The target is the flagellar protein FlhE from Tatumella: MNARQLILLLTALLSGPVSAADITVSDRVAGPAVTARGRWVATLPFRISLPLDARIINTGWFYQLTAAAPAGFQAQICRGRDCILTDAARGISRWFNDSHSGEVFYLRFRTESGAVIPPALRVSCAEIQVTYRQSRDRTAGQQSTLRAGTGSPVTSVRRY

The starting design is an 84-residue minibinder: SEHSQEIADEILDMLYDFADKVAKEADSLEFIDESFDIFLKEAEEILKKEEVSELESDIVRFNIYLERKEVKENYEKKVEAANQ

In silico complex, binder last:
Amino acid sequence: MNARQLILLLTALLSGPVSAADITVSDRVAGPAVTARGRWVATLPFRISLPLDARIINTGWFYQLTAAAPAGFQAQICRGRDCILTDAARGISRWFNDSHSGEVFYLRFRTESGAVIPPALRVSCAEIQVTYRQSRDRTAGQQSTLRAGTGSPVTSVRRY
Amino acid sequence: SEHSQEIADEILDMLYDFADKVAKEADSLEFIDESFDIFLKEAEEILKKEEVSELESDIVRFNIYLERKEVKENYEKKVEAANQ
Repeated sequence: MNARQLILLLTALLSGPVSAADITVSDRVAGPAVTARGRWVATLPFRISLPLDARIINTGWFYQLTAAAPAGFQAQICRGRDCILTDAARGISRWFNDSHSGEVFYLRFRTESGAVIPPALRVSCAEIQVTYRQSRDRTAGQQSTLRAGTGSPVTSVRRY
Repeated sequence: SEHSQEIADEILDMLYDFADKVAKEADSLEFIDESFDIFLKEAEEILKKEEVSELESDIVRFNIYLERKEVKENYEKKVEAANQ
């Protein structure tokens, strides 16, 4: 086997298929104090940047309290005003799938008014993981043309 | 810090009561926005005077934004229902 045949084989092996890969982005913020006043108190918005054409396929969360959750403690994961109750301190949901809201993600917390709350209770950590898929399948004619030239993904960042 | 958390919690307690009052008195989106602009200005003065940390100050600001948005959206739904 001569050196030219080896080089051609190596270059052919380096050609991988173009695939639609799932992409996971995450962020972590400190959370607020938890009080027994019956109001929702939100974290800072998560810094999640999704391309304009991203399609969410899964959303995960995690939060941590400085002590045990009091009776009547509730947490929600929200995108804008679209909120669902979490069923545990860690979980996943498909609720935000295919959403095109552009709104920010955050968690919010509440304990019923009058509940007994441990001193200085707070959410010490809140985290989100968003898994998305970009549309790599364009209209048939355009997709063939774009394979010759690398398309630039559109990245948009929304801050409140 | 514990001081920053206490001041932030006090502002958020006032926000809750204030938002409920604005929701009851609202006759326009402009009234709501003007009311929350005043609240935000006063909150910013307190945050600066009490030297509240950037973290707790940002939590206060975001929660004010969320309450304003909720009051405005509920007002719009109320107006829409009355026009049906």

The site on FlhE combines a largely hydrophobic patch (P32, V41, A42, L44, P45, V104 and Y106) with the charged residues R37, R39, R81, E103 and R122. The binder meets it with helices 1 and 3. All structures and binding effects here are computed predictions, and none is an experimental finding. Each step makes substitutions in the running best, initially the starting design, and only an improvement is carried forward.

## Step 1: L66K and E73D

What happens when binder helix 3 receives L66K and E73D?

Prediction: Binding is much weaker, with no reliable pose. Binder L66 originally rests against target Y106, and binder E73 forms a salt bridge with target R81. Lysine may suit the hydrophobic contact poorly, but this step cannot separate the two substitutions.

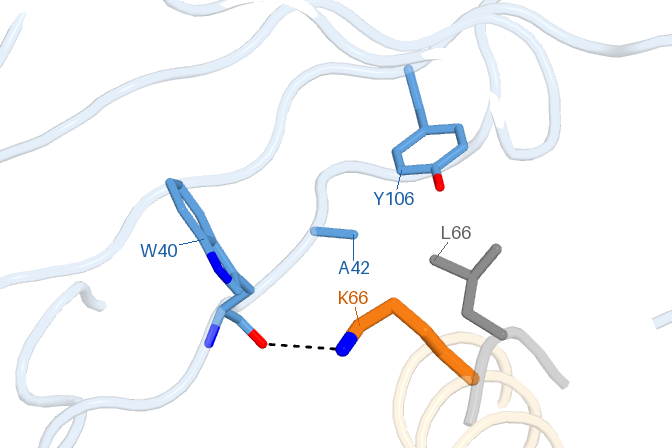
Binder L66K beside target W40, A42 and Y106, with the old side chain gray, the new one orange and target residues blue. Throughout, dashed lines are the polar contacts of just the one model drawn; the text counts only contacts that most of the models share.

## Step 2: I59V and L66T

How does helix 3 fare with I59V and L66T?

Prediction: The pair binds much more weakly, and its placement is uncertain. Both substitutions shrink side chains that cover the target's patch, at P32 and L44 and at Y106 respectively, so lost hydrophobic packing is a plausible cause.

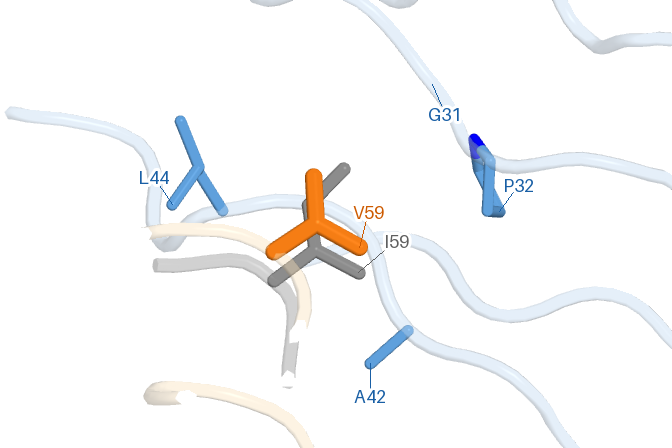
Binder I59V near target P32, A42 and L44.

## Step 3: Q5E

What does Q5E do in helix 1?

Prediction: Binding is stronger, and Q5E joins the running best. The glutamine's hydrogen bond to target R122 becomes a salt bridge, and the glutamate also contacts target A33. Binder D9 gains a hydrogen bond to target T35 and a salt bridge to target R37. Better charge pairing probably helps seat the helix.

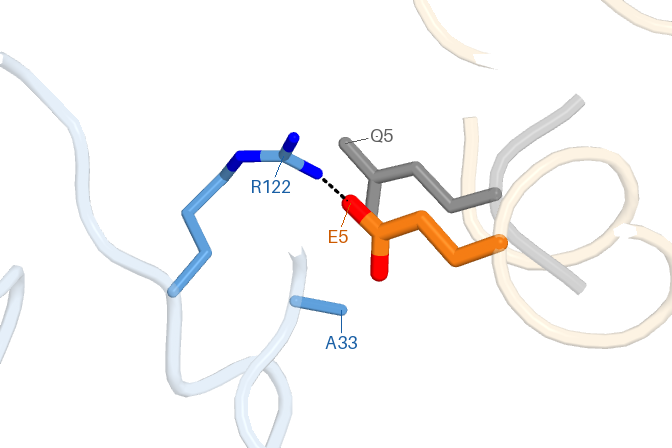
Binder Q5E with target A33 and R122.

## Step 4: E56Q

What follows from E56Q in helix 3?

Prediction: Much weaker binding follows. Binder E56 forms a salt bridge with target R122, which the neutral glutamine only grazes. The binder shifts, its D9 leaving target T35 and R37 as its D20 pairs with target R39. Since the two side chains are similar in size, charge seems to be what matters.

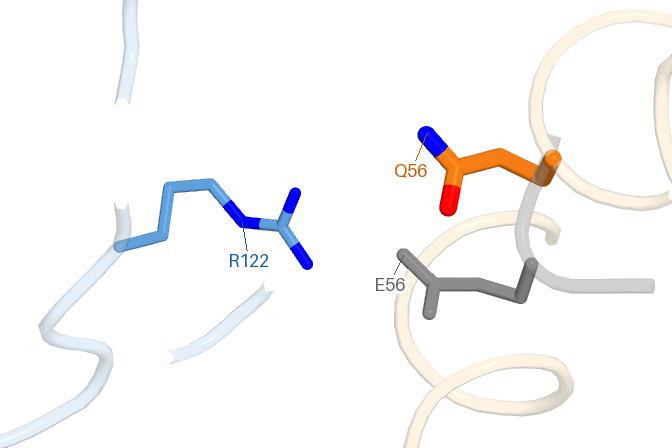
Binder E56Q beside target R122.

## Step 5: L55S and I59F

How do L55S and I59F affect helix 3?

Prediction: They make binding weaker. Serine gives up the leucine's contact with target A30, while phenylalanine keeps target P32 and L44 and adds V41. The pose moves, and new salt bridges to target R37 and R39 apparently fail to offset the altered packing and the contacts lost by binder D9.

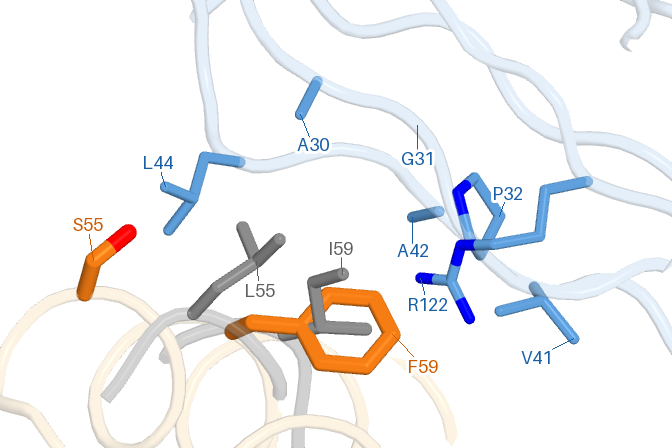
Binder I59F and L55S near target A30, P32, V41 and L44.

## Step 6: Y16P

What is the effect of Y16P in helix 1?

Prediction: Binding is weaker. Proline still touches target R39 but loses the tyrosine's hydrogen bond to the backbone of target W40. Lacking a backbone NH, proline may also distort the helix.

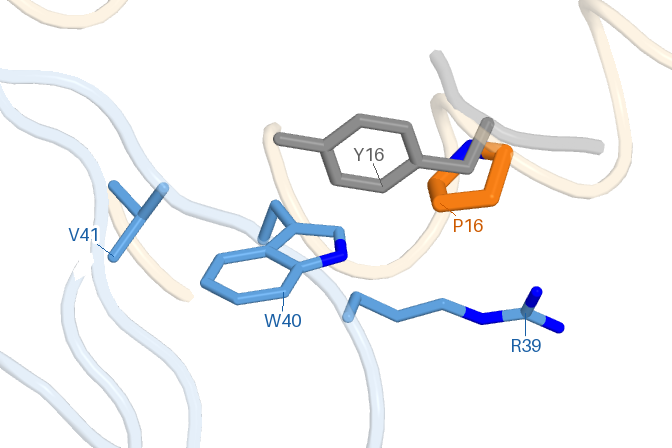
Binder Y16P with target R39, W40 and V41.

## Step 7: E56Q and N74E

What if helix 3 carries both E56Q and N74E?

Prediction: This design binds much more weakly. Binder position 56 loses target R122, and in the shifted pose position 74 trades a hydrogen bond with target R81 for a salt bridge with target R39. Step 4 suggests that E56Q is enough to explain the drop.

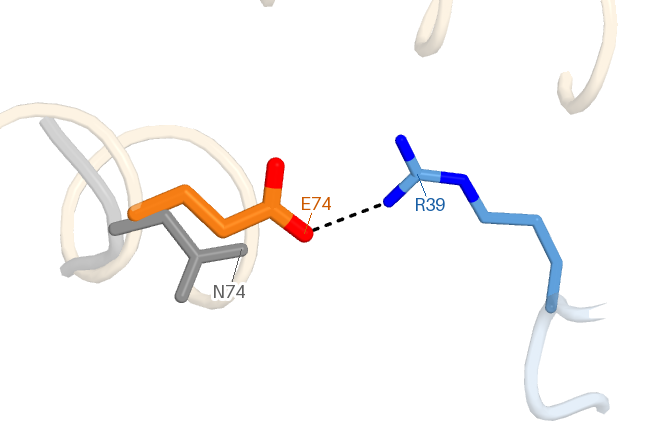
Binder N74E near target R39, with the old binder overlaid on the new pose.

## Step 8: E73D

How does E73D fare alone in helix 3?

Prediction: Binding comes out weaker. The shorter aspartate keeps both the packing and the salt bridge with target R81, so the local contacts offer little explanation. Farther away, binder D9 loses its salt bridge to target R37, which may contribute.

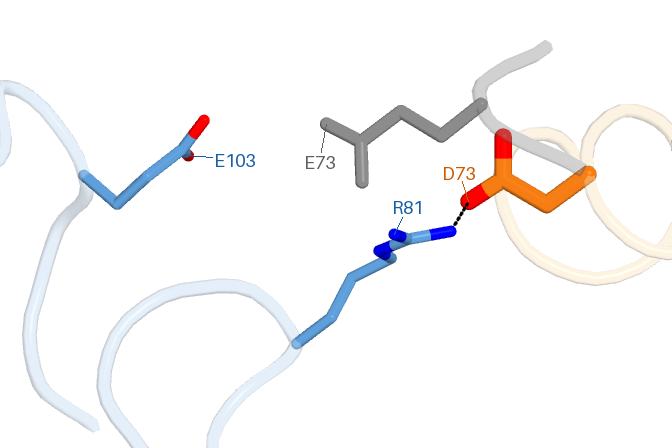
Binder E73D with target R81 and E103.

## Step 9: E67T and K69L

What do E67T and K69L do in helix 3?

Prediction: Together they give weaker binding. Binder position 67 has no lasting target contact in either form, whereas leucine at 69 cannot keep the lysine's salt bridge to target E103. That loss is a likely cause, though the pose also moves and binder D9 leaves target T35 and R37.

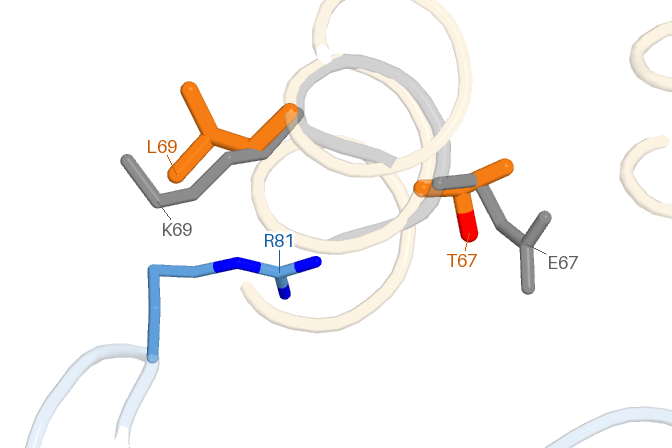
Binder K69L and E67T with target R81, the old binder overlaid on the new pose.

## Step 10: I59L and F62M

How does helix 3 respond to I59L and F62M?

Prediction: Binding is much weaker, and no dependable pose emerges. In the running best, binder F62 lies against target A42, T43, L44, P45, V104 and Y106, while binder I59 covers target P32 and L44. Both replacements are hydrophobic, which suggests that shape matters at one or both positions.

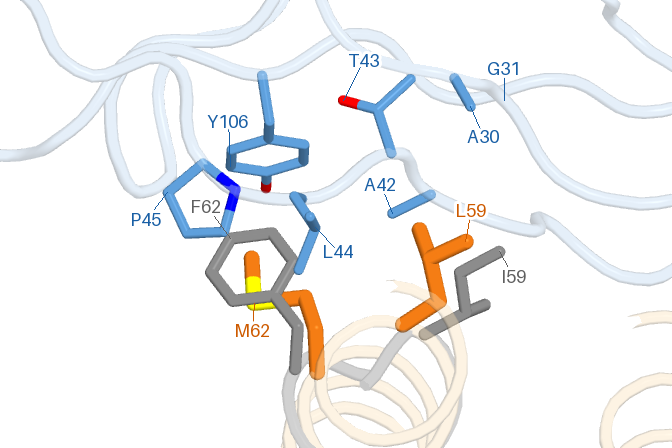
Binder F62M and I59L near target A42, L44, P45 and Y106.

## Step 11: A23S and E73D

What comes of A23S in helix 1 with E73D in helix 3?

Prediction: Binding is stronger, so both join Q5E in the running best. The pose shifts, with binder D73 still paired to target R81. Because E73D alone is unfavorable in step 8, A23S appears to make the difference in this pairing. Neither alanine nor serine there steadily touches the target, so direct contacts do not explain the gain.

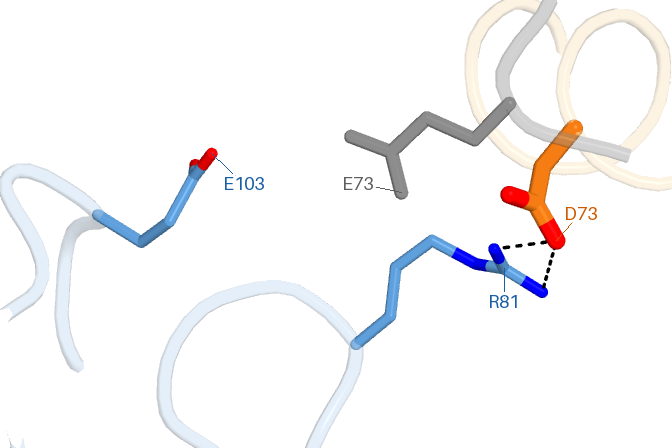
Binder E73D beside target R81 and E103.

## Step 12: Y16H and K69L

What happens with Y16H in helix 1 and K69L in helix 3?

Prediction: The result is weaker binding. Histidine stays against target R39, but leucine forfeits the salt bridge to target E103. As the binder moves, its D9 and D13 also lose their salt bridges to target R37, so reduced charge pairing may be responsible.

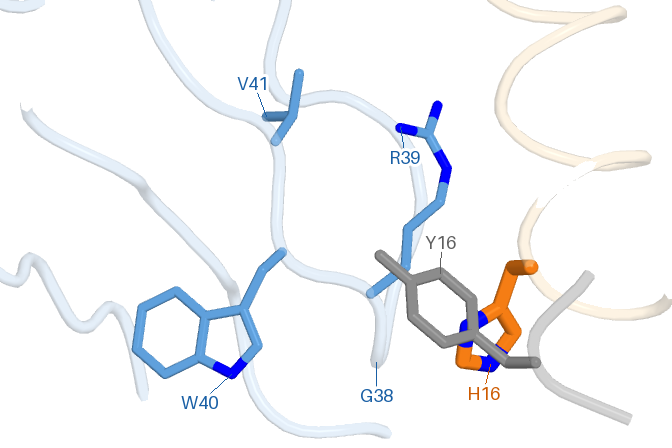
Binder Y16H near target G38, R39, W40 and V41.

## Step 13: L55S and N74E

How do L55S and N74E fare together in helix 3?

Prediction: Binding becomes much weaker. Binder L55 rests on target A30 and binder N74 brushes target R81, but neither replacement holds a contact. The pose shifts and helix 1 loses contacts too. Removing a hydrophobic side chain may be costly, though neither substitution is isolated.

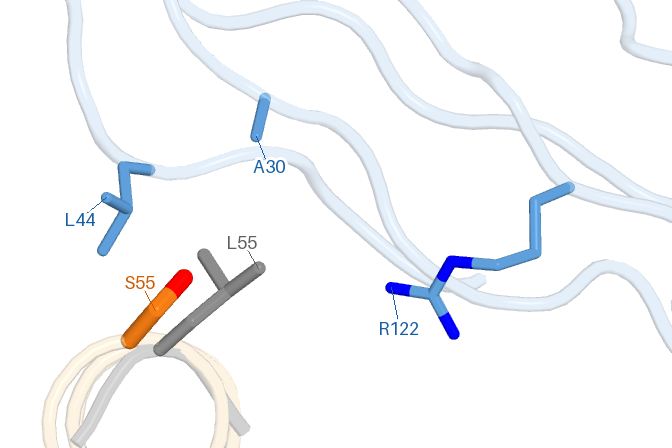
Binder L55S with target A30, L44 and R122.

## Step 14: Y16H and E56Q

What if Y16H in helix 1 accompanies E56Q in helix 3?

Prediction: The combination binds much more weakly. Histidine preserves the contact with target R39, while glutamine lets go of target R122. The binder shifts and its D9 loses the salt bridge to target R37, echoing step 4 and pointing to the missing charge.

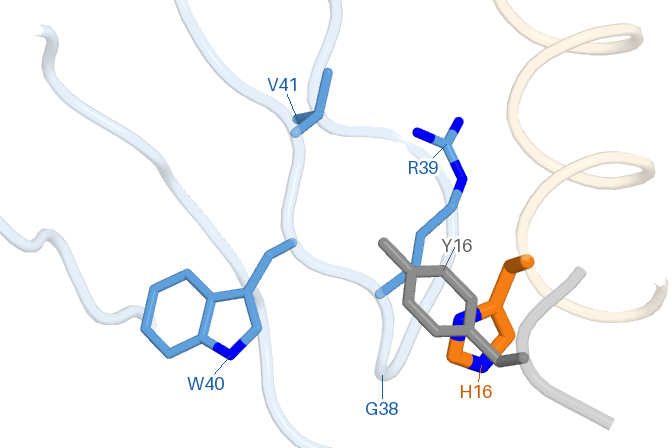
Binder Y16H beside target R39, W40 and V41.

## Step 15: I59F

What does I59F do alone in helix 3?

Prediction: It leaves binding weaker. Phenylalanine keeps target P32 but exchanges L44 for V41, and helix 1 loses contacts with target A33, R37 and R39. The bulkier ring may push the binder out of position.

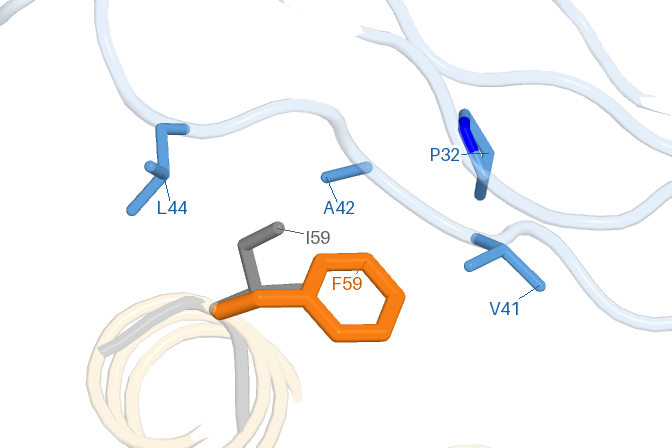
Binder I59F near target P32, V41 and L44, with the old binder overlaid on the new pose.

## Step 16: Y16H

How does Y16H fare alone in helix 1?

Prediction: Binding is essentially unchanged, and the running best keeps tyrosine. Either aromatic ring lies against target R39, although the pose shifts. This suggests that the losses in steps 12 and 14 depend on K69L and E56Q.

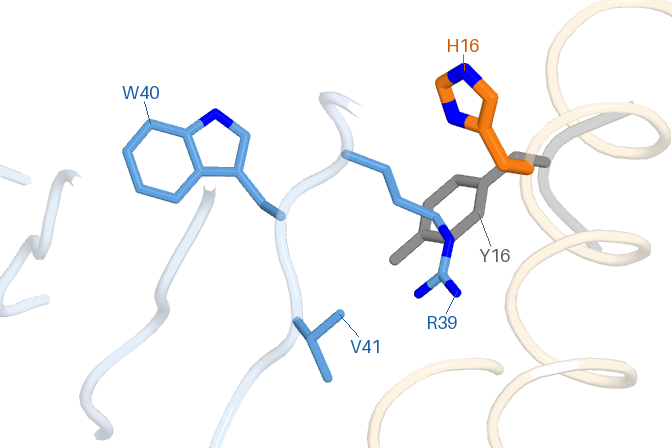
Binder Y16H with target R39, W40 and V41.

## Step 17: E56Q

What does E56Q alone do to helix 3 of the current running best?

Prediction: Binding is weaker. The salt bridge to target R122 disappears, the pose moves, and binder E5 leaves target A33. Every design carrying E56Q loses ground, which supports a role for negative charge here.

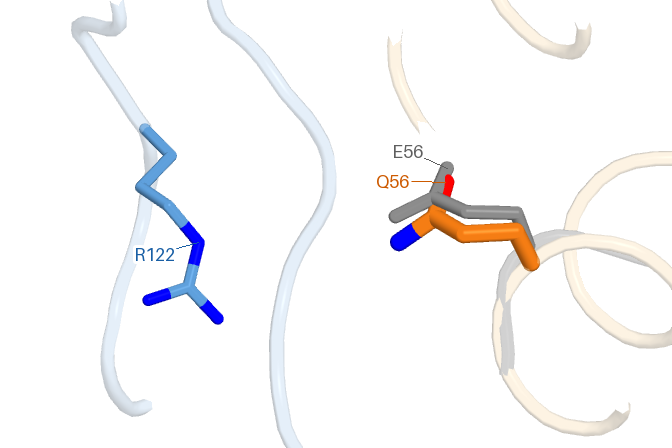
Binder E56Q near target R122.

## The overall best

The best design comes from step 11 and carries Q5E, A23S and E73D: SEHSEEIADEILDMLYDFADKVSKEADSLEFIDESFDIFLKEAEEILKKEEVSELESDIVRFNIYLERKEVKDNYEKKVEAANQ

Its predicted binding is much stronger than that of the starting design, and its interface is modelled with confidence.

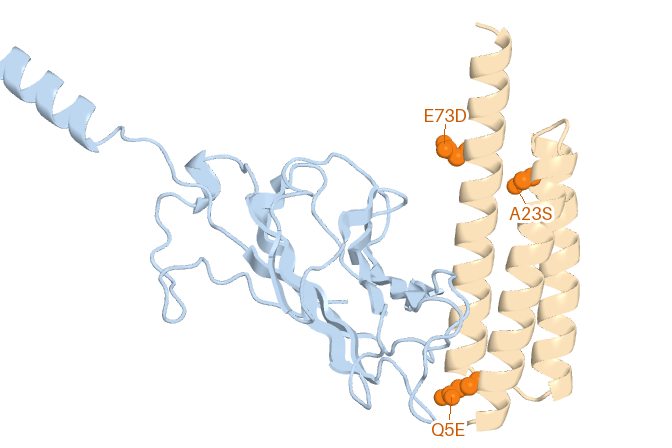
The whole final complex, with the target pale blue, the binder pale orange and the side chains from Q5E, A23S and E73D as orange spheres.

## What does FlhE want from a binder?

The predictions favor a hydrophobic face on helix 3: binder L55 on target A30, I59 on P32 and L44, F62 across the patch, and L66 on Y106. Beside them, binder N63, never varied, hydrogen-bonds to the backbone of target A42.

Around this face they favor complementary charges. Binder E5 and E56 pair with target R122, binder D9 and D13 with target R37 and R39, binder E70 and D73 with target R81, and binder K69 with target E103. On the binder, D73 is favored only alongside S23, and position 16 accepts tyrosine or histidine.

The predictions disfavor neutralizing binder E56, placing proline at 16 or phenylalanine at 59, and probably removing the charge at 69. Shrinking or reshaping the hydrophobic side chains at 55, 62 and 66, or making them polar, also looks risky, though that evidence comes only from paired substitutions.